Reading a nanobody interface with a putative quinol monooxygenase

The target is a putative bacterial quinol monooxygenase: MSSDNQAITVLGQVRAKARHEADVRAGLQALIEPARLESGCISYEMFEDVEHTGSFYFVEEWESQSALHLHVKRLQPHMNKILPMLSQQLQISVIRPPE

The starting binder is a nanobody: QVQLQESGGGLVQAGGSLRLSCAASGYTLSDLSFGWYRQAPGKEREFVAAIYDLDITFYADSVKGRFTISRDNAKNTVYLQMNSLKPEDTAVYYCAAQLSIGLDRTYWGQGTQVTVSS

Numbering is sequential along each chain, not by an antibody scheme. The site spans a helical face of the target, from Gln65 to Leu83, and a neighbouring loop and strand, from Gln88 to Ile95. The binder's CDR2 reaches both, while CDR1 and CDR3 meet the latter. Every structure and binding outcome here is computed, not measured.

1. Binder Ile101, in CDR3, has no steady target contact. With I101F, is binding predicted to drop? No, it stays about level. The ring only grazes target Gln13 and Ser93, probably too lightly to matter, and the starting design remains the current lead.

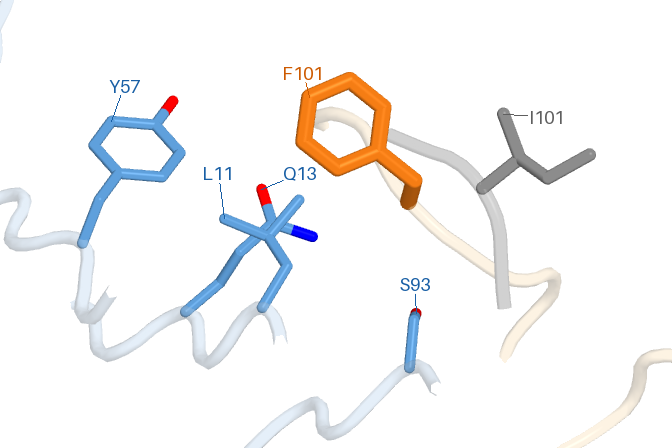
I101F near target Leu11, Gln13, Tyr57 and Ser93, with the old side chain gray, the new one orange and target residues blue. Each close-up shows one of several predicted models, with close polar atoms joined by dashes; the description keeps to bonds found in a majority of the models.

2. Binder Ile56 rests on target Leu68, Val72 and Ile92, Gln98 on target Gln89, and Ser100 makes a backbone hydrogen bond to target Ser93. How would I56A, Q98N and S100L fare together? Far worse than the current lead, by prediction. No reliable bound arrangement emerges. Lost hydrophobic bulk at 56 may contribute, but the changes cannot be separated.

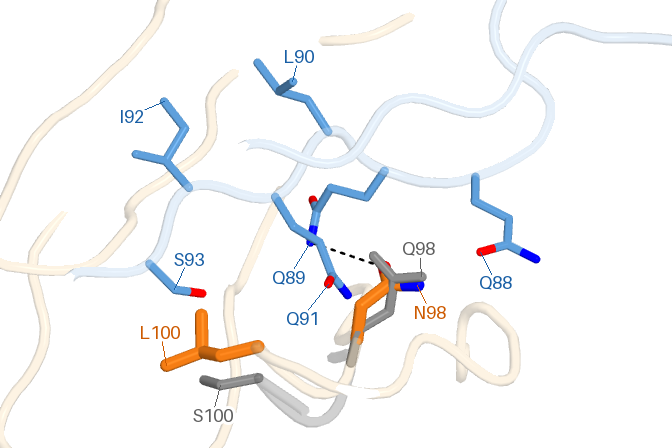
Q98N and S100L beside target Gln88 through Ser93.

3. Binder Phe58 lies against target Val72, Leu75, Gln76, Met79, Leu90 and Ile92; Ile101 has no steady partner, and Gly102 brushes target Gln13 and Gln91. Would binding stay the same with F58M, I101F and G102D? No, it is predicted to increase, and all three are kept. Met58 contacts target Gln76, Met79 and Leu90, while Phe101 and Asp102 find no lasting partner. Flexible methionine may fit this groove better, though no step tests it alone.

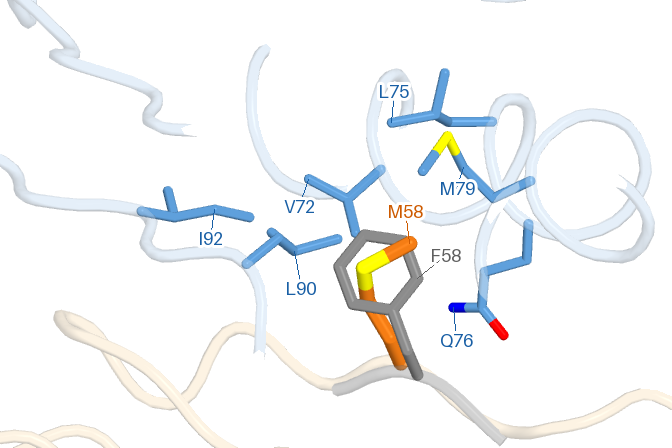
F58M among target Val72, Leu75, Gln76, Met79, Leu90 and Ile92.

4. The backbone of binder Tyr59 hydrogen-bonds to target Gln76. Suppose someone says Y59F binds better: would you agree? The prediction is about equal, so the current lead stays. The backbone bond survives, suggesting that the hydroxyl matters little.

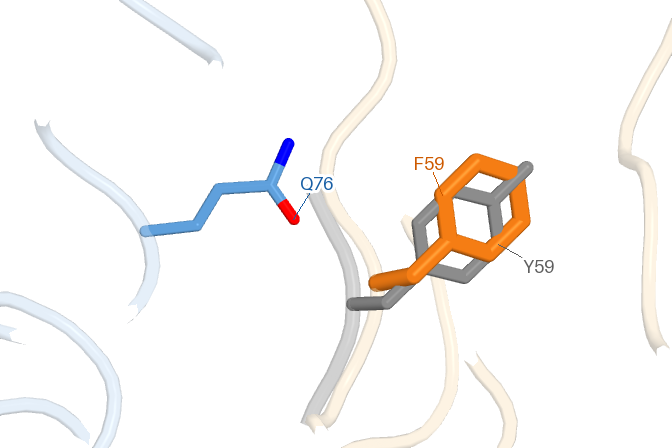
Y59F beside target Gln76.

5. In CDR3, Gln98 hydrogen-bonds to the backbone of target Gln89, and Leu99 has no steady contact. Do Q98N and L99I bind more tightly or more loosely? More tightly, the model says, and both carry forward. Asn98 bonds to target Gln89, and Ile99 skims target Gln91. Binder Phe101 now settles on target Ser93 and Ile95 and gains a backbone bond to Gln91, although binder Ser33 and Tyr52 lose hydrogen bonds. The loop seems to seat better along the strand.

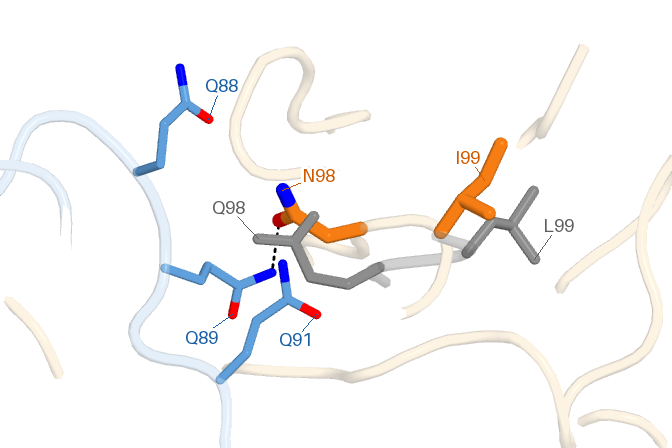
Q98N and L99I near target Gln88, Gln89 and Gln91.

6. Ser33, in CDR1, lightly touches target Gln89 and Gln91. Assume S33T is introduced: does predicted binding fall? No, it rises, making this the current lead. Thr33 also brushes target Leu90, and binder Leu103 gains a backbone bond to target Arg15. The added methyl may steady the neighbouring loops.

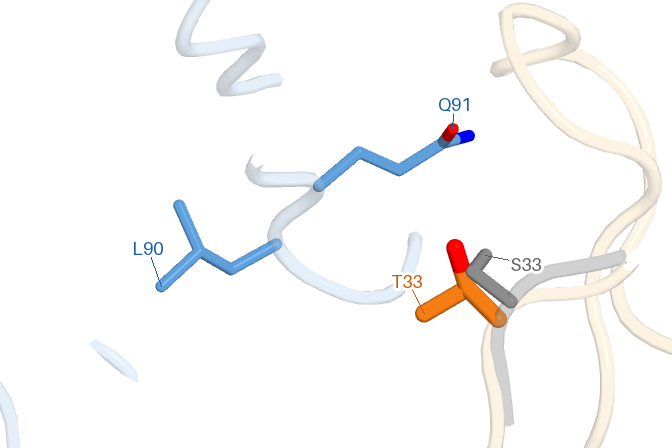
S33T near target Leu90 and Gln91.

7. Binder Asn98 hydrogen-bonds to target Gln89. How would the reversal N98Q compare with the current lead? It is predicted to be far worse. Gln98 still bonds there, but binder Gly35 and Ala96 lose their backbone bonds to that same glutamine, and binder Asp53 leaves target Ser93. The longer amide probably unsettles this polar cluster.

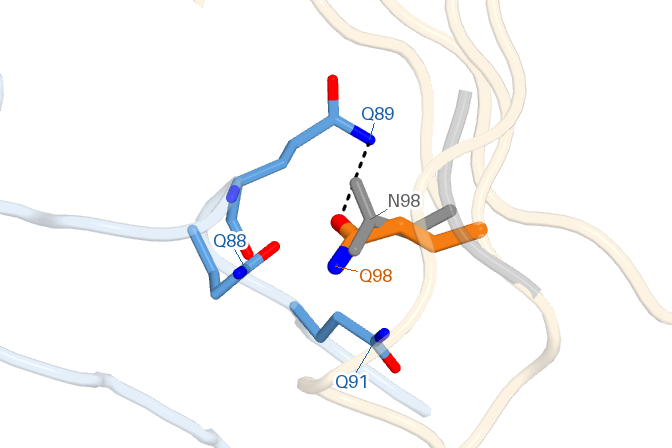
N98Q near target Gln88, Gln89 and Gln91.

8. Binder Ser100 just reaches target Gln91, and Arg105 just reaches target Gln88. If S100I and R105K were the only differences, would binding hold? No, it is expected to decrease, and both are dropped. The new residues touch the same partners just as lightly, and the contacts do not explain the loss.

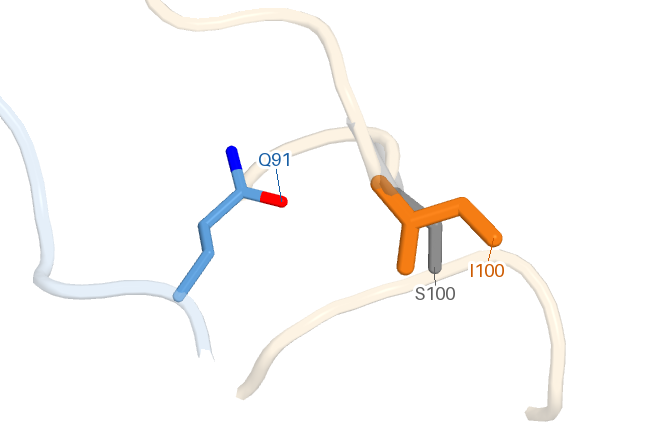
S100I beside target Gln91.

9. Phe34, in CDR1, makes only glancing contact with target Gln89. Would you agree that F34I improves binding? The prediction agrees, and this becomes the current lead. The contacts are unchanged, so the cause may be packing within the nanobody, where this position usually points.

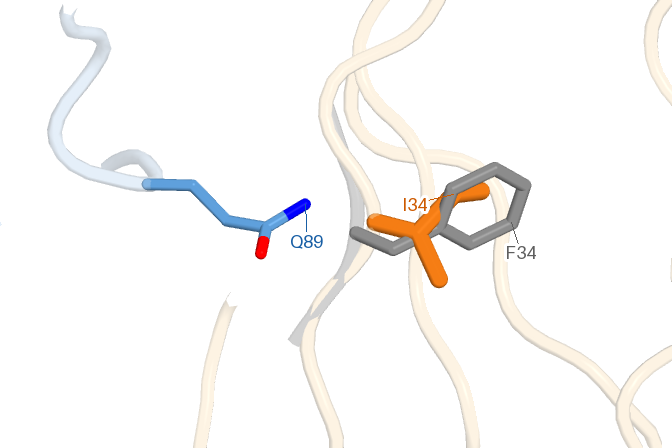
F34I near target Gln89.

10. Ala97, at the base of CDR3, grazes target Gln89. Does A97N tighten or loosen binding? It is predicted to loosen it greatly. Asn97 adds no contact, while binder Phe101 and Asp102 lose their backbone bonds to target Gln91, and Phe101 leaves target Ser93. A larger, polar residue here may displace the loop.

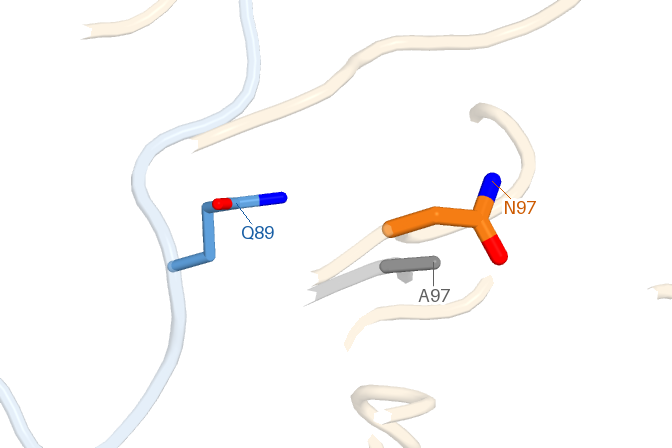
A97N near target Gln89.

11. Binder Thr33 skims target Gln89, Leu90 and Gln91, and Tyr52 lies across target Leu90, Gln91 and Ile92. With T33N and Y52R, is binding predicted to drop? Yes, steeply, and no dependable pose is found. Putting a charge on that largely hydrophobic patch is a plausible cause, but Asn33 may share the blame.

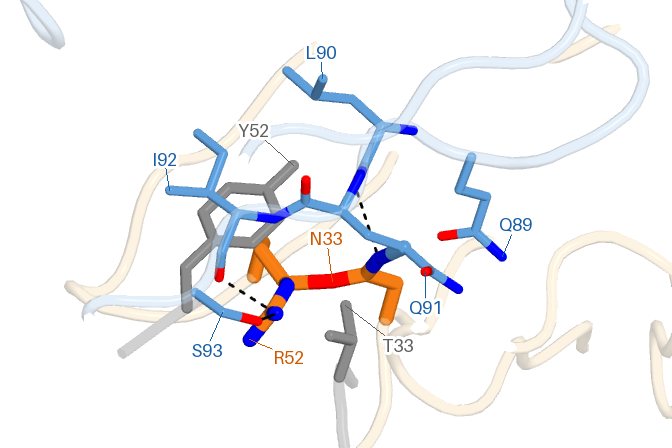
Y52R and T33N beside target Gln89 through Ser93.

12. The backbone of binder Tyr59 now bonds to target Gln76 and Asn80. How would Y59H fare? Likely on par with the current lead, which stays. His59 keeps only the Gln76 bond. As with phenylalanine, the kind of ring seems unimportant, presumably because the backbone makes the contact.

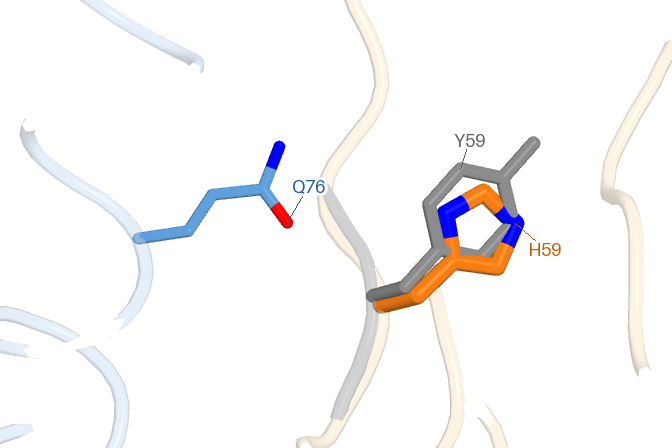
Y59H beside target Gln76.

13. Binder Tyr52 covers target Leu90 to Ile92, Ile56 meets target Leu68, His69 and Val72, and Phe101 rests on target Leu11, Ser93 and Ile95. Would Y52F, I56V and F101G leave binding unchanged? No, computed binding falls, so none is kept. Phe52 and Val56 retain their partners, but Gly101 keeps only the backbone bond to target Gln91. Losing that ring is a likely, though unisolated, cause.

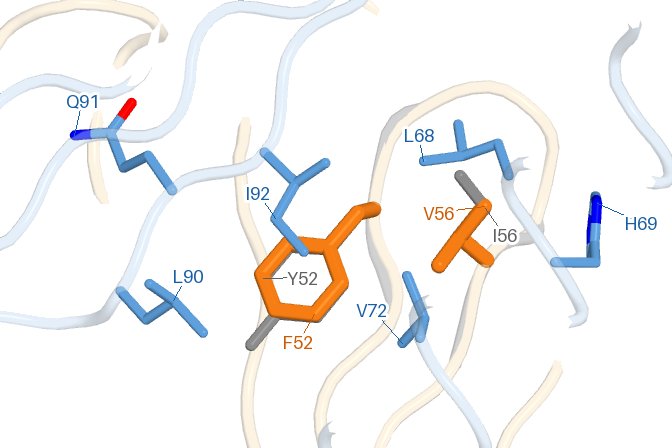
I56V and Y52F against target Leu68, His69, Val72, Leu90, Gln91 and Ile92.

14. The backbone of binder Ala96 hydrogen-bonds to target Gln89. Is it fair to call A96V a better binder? No, it is predicted to be worse. That bond disappears, as does the one from binder Tyr37, although binder Thr33 gains one. The branched side chain probably crowds the space around the glutamine.

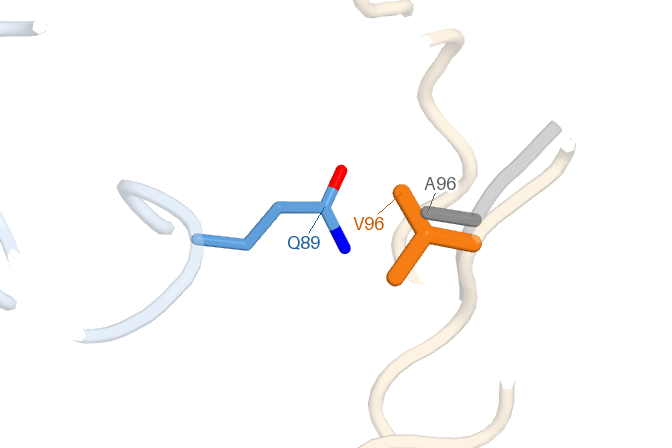
A96V beside target Gln89.

15. Binder Ala97 still only brushes target Gln89. Does A97S bind more tightly or more loosely? More loosely, by prediction. The contacts show no difference, but together with A97N this suggests that the position prefers a small, nonpolar side chain.

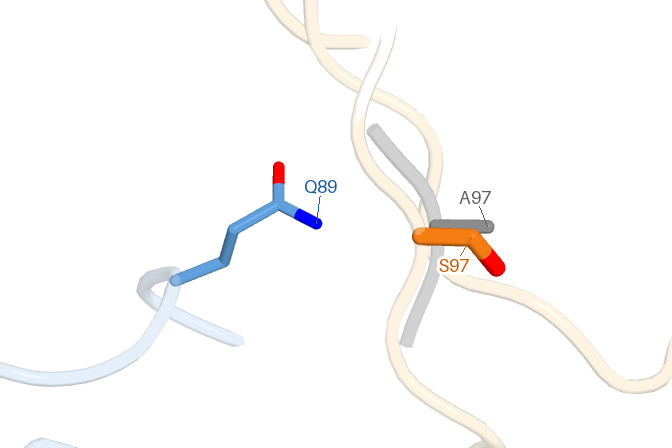
A97S near target Gln89.

16. Binder Leu54 contacts target Gln65 and Val94, with a backbone bond to His69, and Phe101 covers target Leu11, Ser93 and Ile95. Assume L54P and F101L: does predicted binding drop? Yes, sharply. Pro54 keeps only target Gln65, Leu101 keeps only target Ile95, and binder Asp53 loses its hold on the strand. Proline may distort CDR2, and leucine may cover too little; either could be responsible.

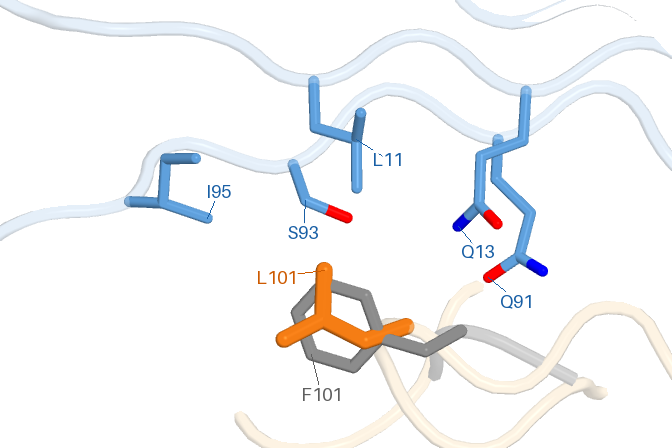
F101L near target Leu11, Gln13, Gln91, Ser93 and Ile95.

17. Asp55, in CDR2, scarcely meets target His69. How would the binder fare with D55N? Likely about the same, so the current lead stands. Asn55 has no steady partner, suggesting that the charge contributes little.

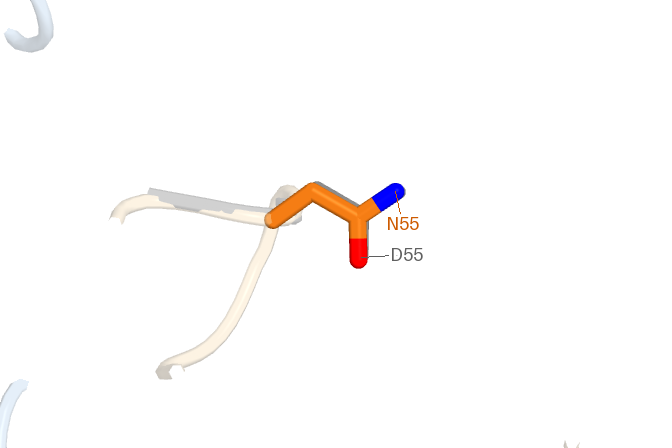
D55N, with no target residue close enough to be drawn.

18. Binder Ala96 bonds through its backbone to target Gln89, and Phe101 lies on target Leu11, Ser93 and Ile95. Would binding stay the same with A96T and F101N? No, it is predicted to fall a long way. Asn101 trades the ring's packing for a hydrogen bond to target Ser93, and binder Thr96 and Tyr37 no longer bond to target Gln89. The echo of A96V suggests crowding again, though both changes may contribute.

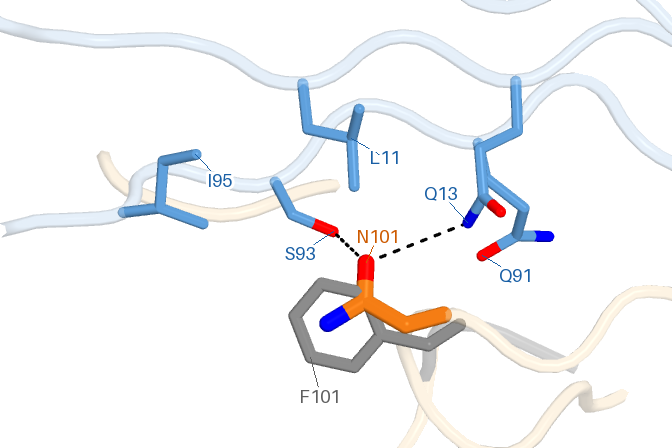
F101N near target Leu11, Gln13, Gln91, Ser93 and Ile95.

The best design comes from step 9. It carries S33T, F34I, F58M, Q98N, L99I, I101F and G102D, and is predicted to bind far better than the start: QVQLQESGGGLVQAGGSLRLSCAASGYTLSDLTIGWYRQAPGKEREFVAAIYDLDITMYADSVKGRFTISRDNAKNTVYLQMNSLKPEDTAVYYCAANISFDLDRTYWGQGTQVTVSS

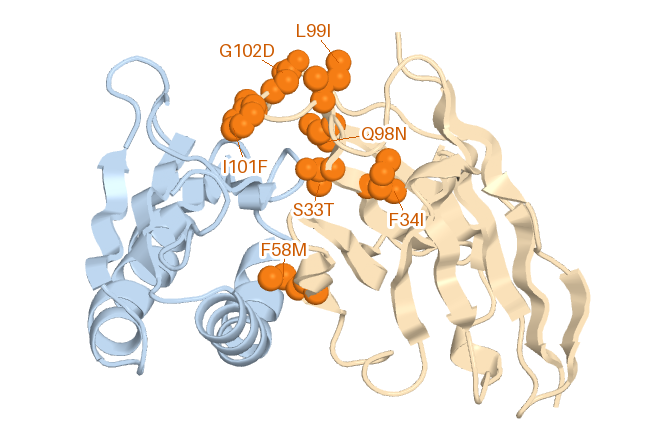
The whole final complex, with the target pale blue, the binder pale orange and side chains that differ from the start as orange spheres.

Against this target, the predictions favor hydrophobic cover from CDR2: Leu54, Ile56 and Met58 along the helical face, and the Tyr52 ring over target Leu90 to Ile92. They also favor a close polar fit around target Gln89, made by binder Gly35, Tyr37, Ala96 and the short amide of Asn98. Nearby, threonine is preferred to serine at binder position 33, isoleucine to phenylalanine at 34, and alanine to the alternatives tried at 96 and 97.

Farther along CDR3, the favored design lays Phe101 on target Leu11, Ser93 and Ile95, makes backbone bonds to target Gln91, and pairs binder Asp104 with target Arg15. The ring appears useful only once the loop is seated. Binder positions 55 and 59 tolerate the similar residues tried.

The predictions argue against branching at 96, polarity at 97 and a longer amide at 98. With less certainty, since these came alongside other changes, they also discourage arginine at 52, proline at 54, a smaller residue at 56, bulk at 100 and loss of the ring at 101.